Target, a DUF1904 domain-containing protein from Dethiosulfatibacter aminovorans DSM 17477: MPQITFRGIKKETVKNISGRVVNELKDIVNAPADWFTIEYMYTEFFVDGEFSENYPLIQVHWFGRDLEVQDSVASVLTDILIDEGYPEVEISFHTFDRRSYYANKRHFAE

Starting nanobody: DVQLQASGGGSVQAGGSLRLSCVASQNINSFYLMGWYRQVPGSQRERVALIDGPRTSYAGSVEGRFTISRDNAKNSIYLQMNNLKPEDSAVYYCRADGSSVYWGQGTQVTVSS

This is the structural model for those sequences.
Amino acid sequence: MPQITFRGIKKETVKNISGRVVNELKDIVNAPADWFTIEYMYTEFFVDGEFSENYPLIQVHWFGRDLEVQDSVASVLTDILIDEGYPEVEISFHTFDRRSYYANKRHFAE
Amino acid sequence: DVQLQASGGGSVQAGGSLRLSCVASQNINSFYLMGWYRQVPGSQRERVALIDGPRTSYAGSVEGRFTISRDNAKNSIYLQMNNLKPEDSAVYYCRADGSSVYWGQGTQVTVSS
């Protein structure tokens, strides 16, 4: 269940790239397109009491893959954001514990 | 070394049913994903169904007719195939994604009109 959260980019940009993100990642991850979640998170950044801009912060929450697959996902996401005019982006990967993730009242360790 | 053993193929007439089984040599919770694929000679293998925990996905051509399921105690996944059509005829393979990609040996399904 790849959940991809975009912070520090325009909401319209997330909308416009959402299809491309899933289409370019689904075969790398080997998951059907409808298992992806793309979300925009409104984020304000602050430096010394003032509003500030920051480069995009992307969070990927999933069950994980080998480092080679993870590197490919990071590369694709970075290239997509560069194409949208964001030359600097930081990406973090967060792995769910299968016993801590539920669907239909059941965790994924069953 | 991971082994997947597929069984349950056979010959049926159109409208019939079959149930495929795939037994893994290890605990299936150790895999990221499992599923069923099929191949007609001269074509690429196509994805039929996927399962991860309680979540499933189906190819459009089989949705509503096929059901994938799992039994962790038996280290097995299943494919219930109902209302079979001649175009469902293929070798069916189970697949597991873990530290590597693992394939079963396949089981032949033949549907006569």
């Amino acid at each position: 269940m790849p959940q991809i959260t975009f912070r520090g980019i325009k909401k319209e940009t997330v909308k416009n790239i959402s299809g491309r993100v899933v289409n370019e990642l689904k075969d790398i991850v080997n998951a059907p397109a409808d298992w992806f979640t793309i979300e925009y998170m409104y984020t304000e950044f602050f430096v010394d009491g003032e509003f500030s801009e920051n480069y995009p912060l992307i969070q990927v929450h999933w069950f994980g893959r080998d480092l080679e697959v993870q590197d490919s996902v990071a590369s694709v996401l970075t290239d997509i954001l560069i194409d949208e005019g964001y030359p600097e982006v930081e990406i973090s990967f967060h792995t769910f514990d299968r016993r801590s993730y539920y669907a239909n009242k059941r965790h994924f360790a069953e | 070394d991971v082994q997947l053993q597929a069984s349950g193929g056979g010959s049926v007439q159109a409208g019939g049913s079959l149930r495929l089984s795939c037994v893994a040599s290890q605990n299936i919770n150790s895999f990221y994903l499992m599923g069923w694929y099929r191949q007609v000679p001269g074509s690429q293998r196509e994805r039929v169904a996927l399962i991860d925990g309680p979540r499933t996905s189906y190819a459009g051509s089989v949705e509503g007719r096929f059901t994938i399921s799992r039994d962790n105690a038996k280290n097995s996944i299943y494919l219930q195939m109902n209302n079979l059509k001649p175009e469902d005829s293929a070798v069916y393979y189970c697949r597991a994604d873990g530290s590597s990609v693992y394939w079963g040996q396949g089981t032949q399904v033949t549907v006569s009109s």

The site comprised two helical target residues, W35 and R98, and several loop segments. The binder's CDR2 supplied most of the packing: D52 formed a salt bridge with target R98, while D52, P54, R55 and S57 together covered target W35 and F108. In CDR1, N29 met target A109, Y32 met R65 and R98, and L33 met N30 and W35. From CDR3, D97 hydrogen-bonded to target N30. All structures and effects described here were computed by structure prediction and scoring of the interface, not measured.

## Design 1: Y32F

Y32F came out level with the starting baseline in the prediction and was not kept. Like tyrosine, phenylalanine lay against target R65 and hydrogen-bonded to R98 through its backbone. It also reached target G64, while binder P54 lost contact with A103. The tyrosine hydroxyl therefore appeared to contribute little.

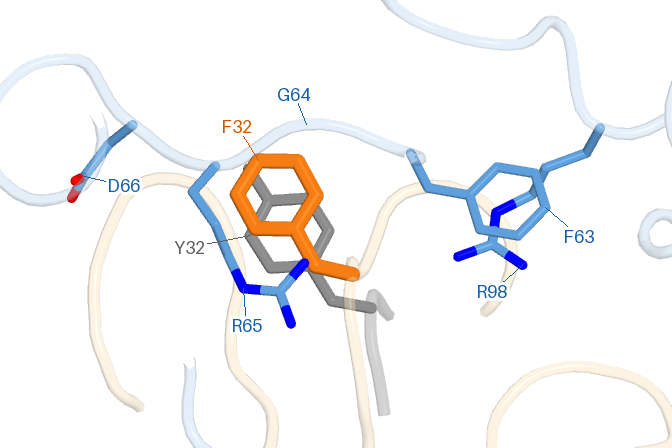
Y32F is shown near target G64, R65 and R98, with the old side chain gray, the new one orange and target residues blue. Each close-up shows one of several predicted models, with close polar atoms joined by dashes; only those that persist from model to model count as bonds in the text.

## Design 2: D52N+P54V

The CDR2 pair D52N+P54V came out behind the baseline. Asparagine removed the charge that had paired with target R98, and valine replaced a proline resting on target A103 and F108. The variant could not be placed reliably on the target. Loss of the salt bridge was a plausible cause, but the two replacements were not separated.

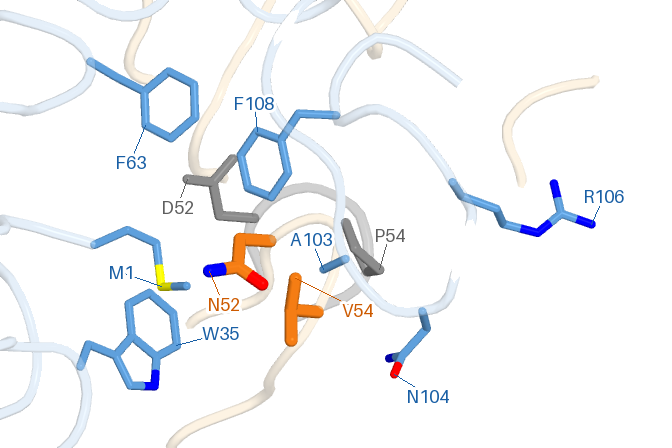
D52N+P54V is shown with target W35, F63, A103 and F108.

## Design 3: P54D+T56I

The prediction put P54D+T56I behind the baseline. Binder P54 had occupied a nonpolar patch at target A103 and F108, whereas T56 had only grazed W35. A carboxylate may have been costly to bury on that patch, although no dependable complex emerged and isoleucine could also have been responsible.

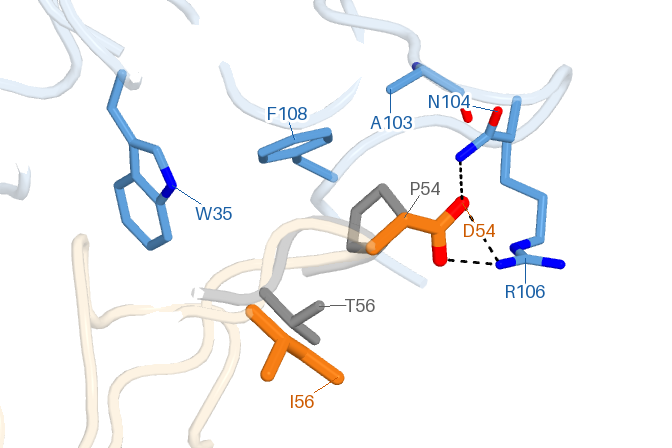
P54D+T56I appears beside target W35, A103, R106 and F108.

## Design 4: D97N

D97N fell behind the baseline in the prediction. The aspartate had hydrogen-bonded to target N30; the asparagine's contacts were unknown because the binder's position became uncertain. Since an amide of similar size can still form hydrogen bonds, the result suggested that the negative charge, or the second accepting oxygen, mattered here.

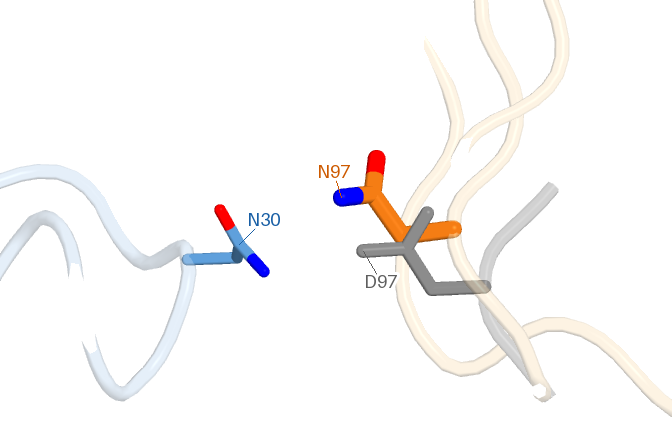
D97N is shown next to target N30.

## Design 5: Y32F+G53I

Combining Y32F+G53I left the design behind the baseline. Binder Y32 had contacted target R65 and R98, and G53 had brushed F108, but the variant gave no trustworthy arrangement for comparison. Because Y32F alone had been neutral, G53I was the likelier cause. A branched side chain may have crowded target F108 or disfavored a CDR2 turn that glycine allowed.

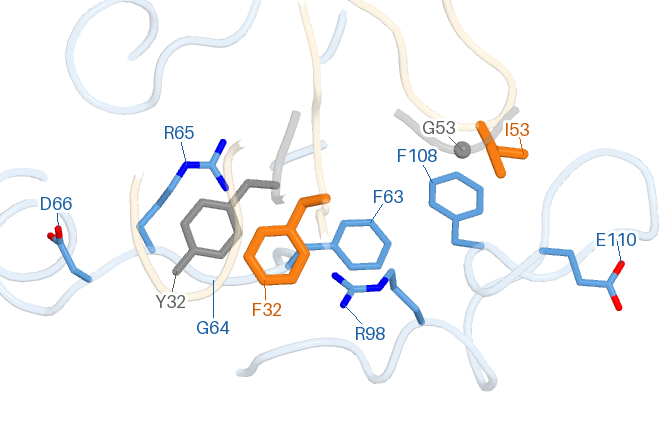
Y32F+G53I is drawn with target R65, R98, F108 and E110.

## Design 6: R55M+D97T

R55M+D97T came out behind in the prediction. Binder R55 had lain along target M1 and W35, and D97 had bonded to N30. Both replacements removed a charge, and the resulting complex was too uncertain to interpret. The outcome agreed with the preference for aspartate suggested by D97N, but methionine's share remained unknown.

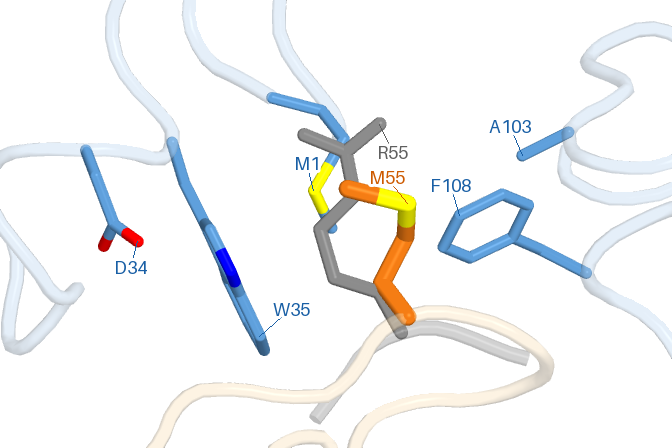
R55M is shown among target M1, D34, W35 and F108.

## Design 7: S57G

With S57G, the design finished behind the baseline. Serine had fitted against target P32 and W35, whereas the glycine variant found no well-defined placement. Deleting the side chain probably removed useful packing and may also have loosened the CDR2 backbone.

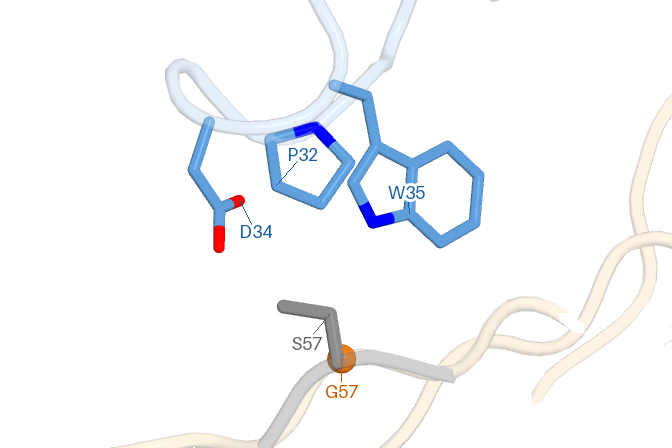
S57G appears alongside target P32, D34 and W35.

## Design 8: N29M

N29M came out far ahead in the prediction and became the baseline. Asparagine had touched target A109 and hydrogen-bonded to its backbone, yet methionine made no consistent target contact. Instead, neighboring binder S30 took over both interactions with A109, and binder R55 gained packing against F108. Binder Y32 gave up its packing with target R65 and its bond to R98, and L33 lost contact with N30.

The benefit thus seemed indirect, perhaps arising from a rearrangement of CDR1 that seated the binder better against the target's C-terminal segment. Methionine's own contacts did not explain so large a gain.

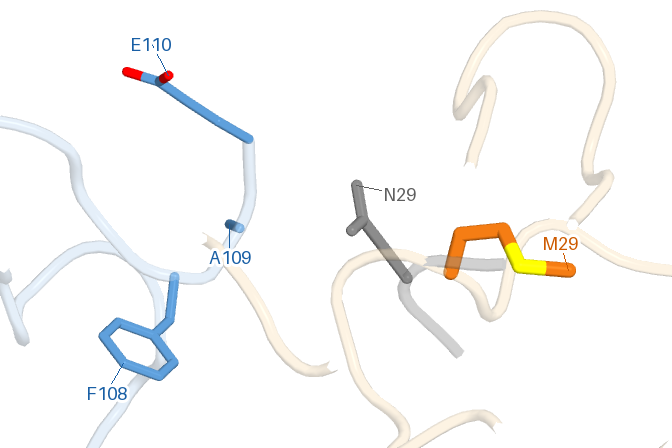
N29M is shown with target F108, A109 and E110.

## Design 9: D97W

Added to the N29M baseline, D97W came out far behind. In that baseline, aspartate hydrogen-bonded to target N30 and rested against R65. Tryptophan touched both residues but lacked the hydrogen bond, and binder N72 also lost its bond to the backbone of target A109. Aromatic bulk was apparently a poor substitute for a small acidic group between an amide and a positively charged arginine.

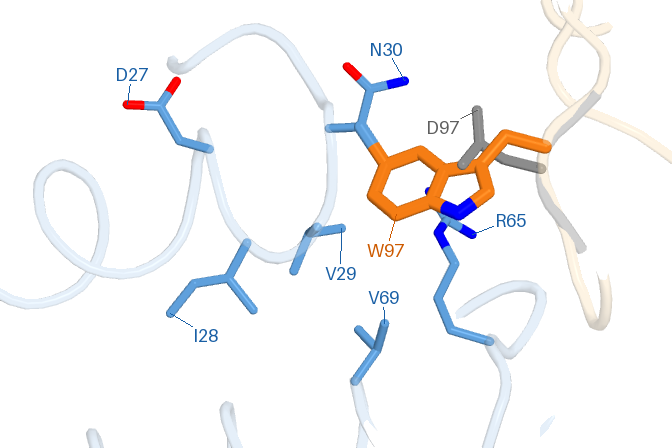
D97W is drawn near target V29, N30, R65 and V69.

## Design 10: D52R

The prediction placed D52R far behind the baseline. Aspartate had been nestled among target M1, W35, F63 and F108 while forming its salt bridge with R98. No reliable complex was obtained with arginine. The replacement probably brought like charges together and forced a much longer side chain into a confined space.

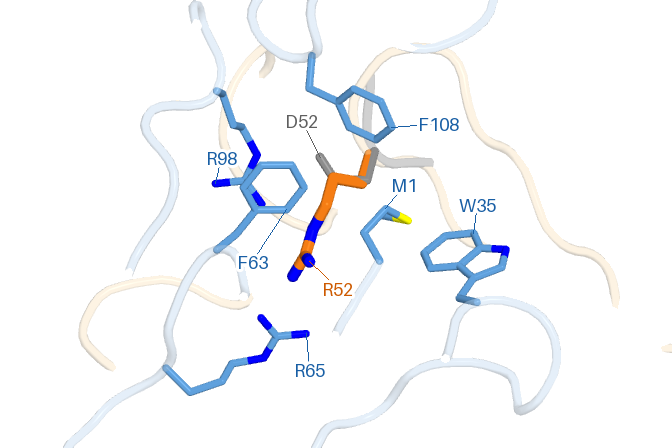
D52R, laid onto the earlier design's pose, is shown with target M1, W35, F63, R98 and F108.

## Design 11: I28L+L33V

I28L+L33V ended behind the baseline in the prediction. Neither residue at binder position 28 engaged the target consistently. Valine at 33 retained leucine's contact with target W35, and binder L50 gained one with the same tryptophan. These contacts did not account for the decline, which might have reflected a change in the shape of CDR1 from either replacement.

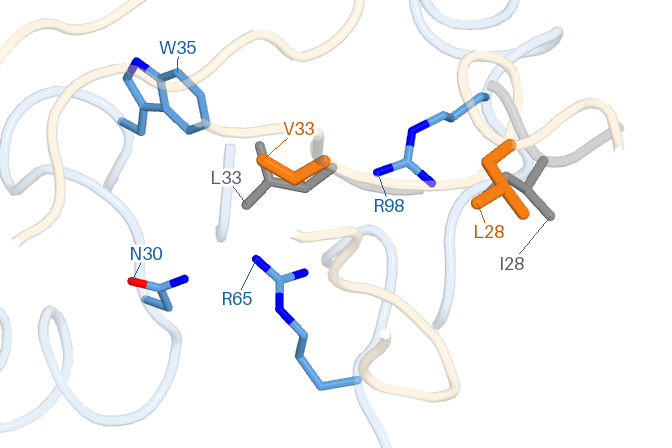
I28L+L33V appears with target N30, W35, R65 and R98.

## Design 12: R55V

R55V came out behind the baseline. Valine met the same target residues as arginine: M1, W35 and F108. Elsewhere, binder P54 gained contact with target R106, and N72 lost its hydrogen bond to the A109 backbone. That loss may have contributed, and arginine's long chain and flat, charged tip may have suited the aromatic rings better than a short aliphatic group.

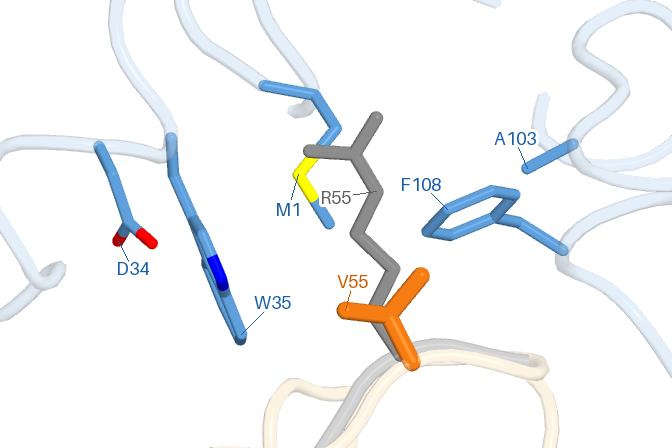
R55V is shown beside target M1, D34, W35 and F108.

## Design 13: S99D

S99D came out neither ahead nor behind, and the baseline was retained. Both serine and aspartate at this CDR3 position only skimmed target R65 and D66. The side chain was probably too peripheral for its charge to matter, or any attraction to R65 was offset by repulsion from D66.

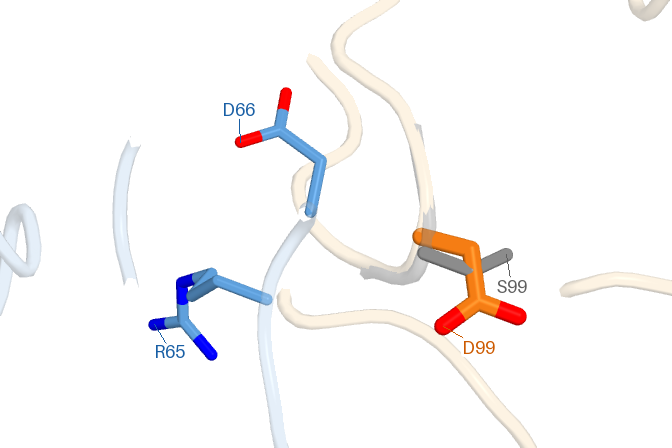
S99D is drawn next to target R65 and D66.

## Design 14: Y32F+S57R

Y32F+S57R fell far behind in the prediction. In the baseline, binder Y32 made only glancing contact with target R98, while S57 sat against W35; the variant's contacts could not be assigned with confidence. Y32F had been neutral earlier, albeit before N29M, so S57R was the more likely cause. Arginine may have been too large for the space beside target W35.

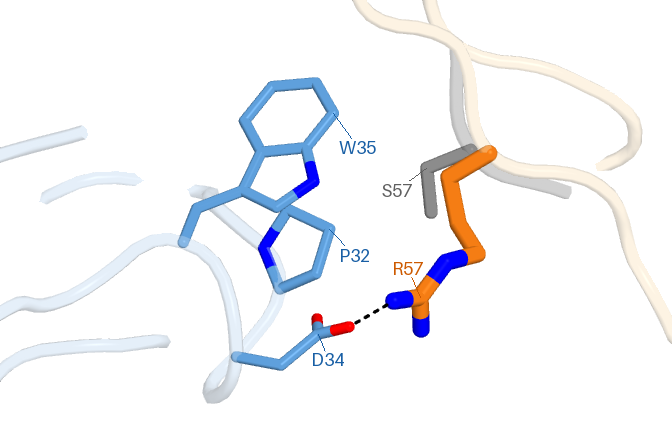
S57R is shown near target P32, D34 and W35.

## Design 15: L33A+P54L

L33A+P54L came out ahead in the prediction, and both replacements joined N29M in the baseline. Leucine at binder position 54 preserved proline's contacts with target A103 and F108 and extended to R106. Alanine at 33 no longer lay against target W35 and only grazed R65 and R98. Binder D52 also lost contact with target F108.

A larger hydrophobic side chain at 54 plausibly covered the nonpolar patch more fully, while trimming position 33 may have let the surfaces settle together. Neither replacement was tested alone, so the gain could be assigned only to the pair.

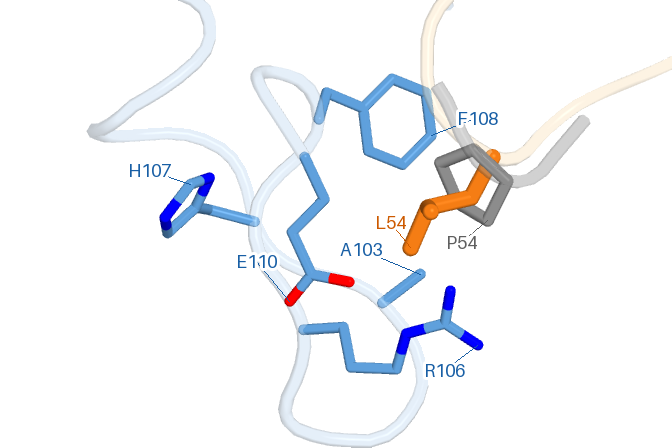
P54L appears with target A103, R106, H107 and F108.

## Design 16: Y32Q+S57L

With Y32Q+S57L, the design landed far behind the new baseline. Binder Y32 had lightly touched target R98, and S57 had fitted against P32 and W35. The variant yielded no credible binding geometry. As with arginine, leucine may have overfilled position 57, although loss of the aromatic ring at 32 could also have disturbed CDR1.

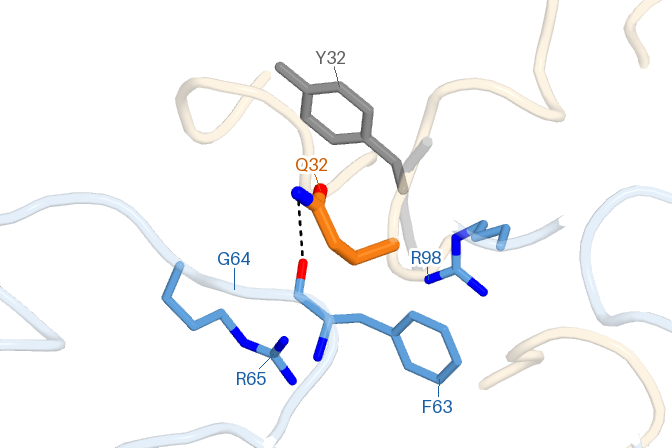
Y32Q is shown among target F63, G64, R65 and R98.

## Final design and target preferences

The best design carried N29M+L33A+P54L. It came out far ahead of the starting nanobody in the prediction, and its interface was modelled with moderate confidence.

Final nanobody: DVQLQASGGGSVQAGGSLRLSCVASQNIMSFYAMGWYRQVPGSQRERVALIDGLRTSYAGSVEGRFTISRDNAKNSIYLQMNNLKPEDSAVYYCRADGSSVYWGQGTQVTVSS

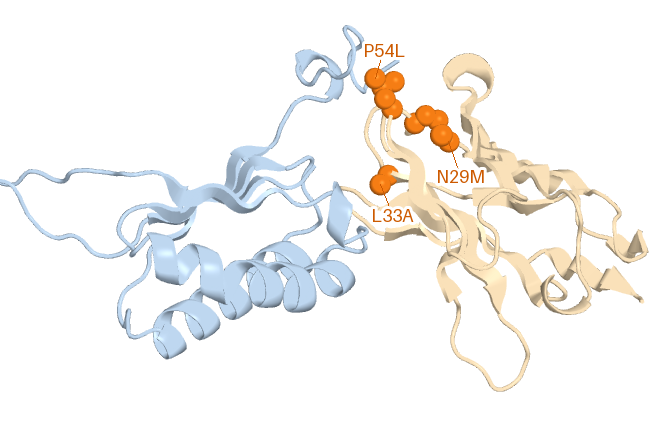
The whole final complex is shown with the target pale blue, the binder pale orange and the side chains of N29M+L33A+P54L as orange spheres.

The predictions favored an interface built around CDR2. Binder position 52 suited an aspartate, paired with target R98 and enclosed by M1, W35 and F63. Position 55 suited arginine over valine against target M1, W35 and F108, and position 57 a small serine against P32 and W35. Leucine at 54, covering target A103, R106 and F108, was favored together with alanine at 33.

Polar contacts surrounded this core. Binder D97 and framework residues Y37 and R47 hydrogen-bonded to target N30, while S30, R70 and N72 held the target backbone at A109 and E110. The backbones of binder F31 and G98 bonded to target R98 and D66, respectively. Methionine was strongly favored over asparagine at binder position 29, apparently for its effect on nearby residues.

The predictions argued against replacing the binder's aspartates at 52 and 97, shortening R55 to valine, or removing the side chain at 57. On the weaker evidence of paired replacements, they also disfavored bulk at 53 or 57 and a negative charge at 54.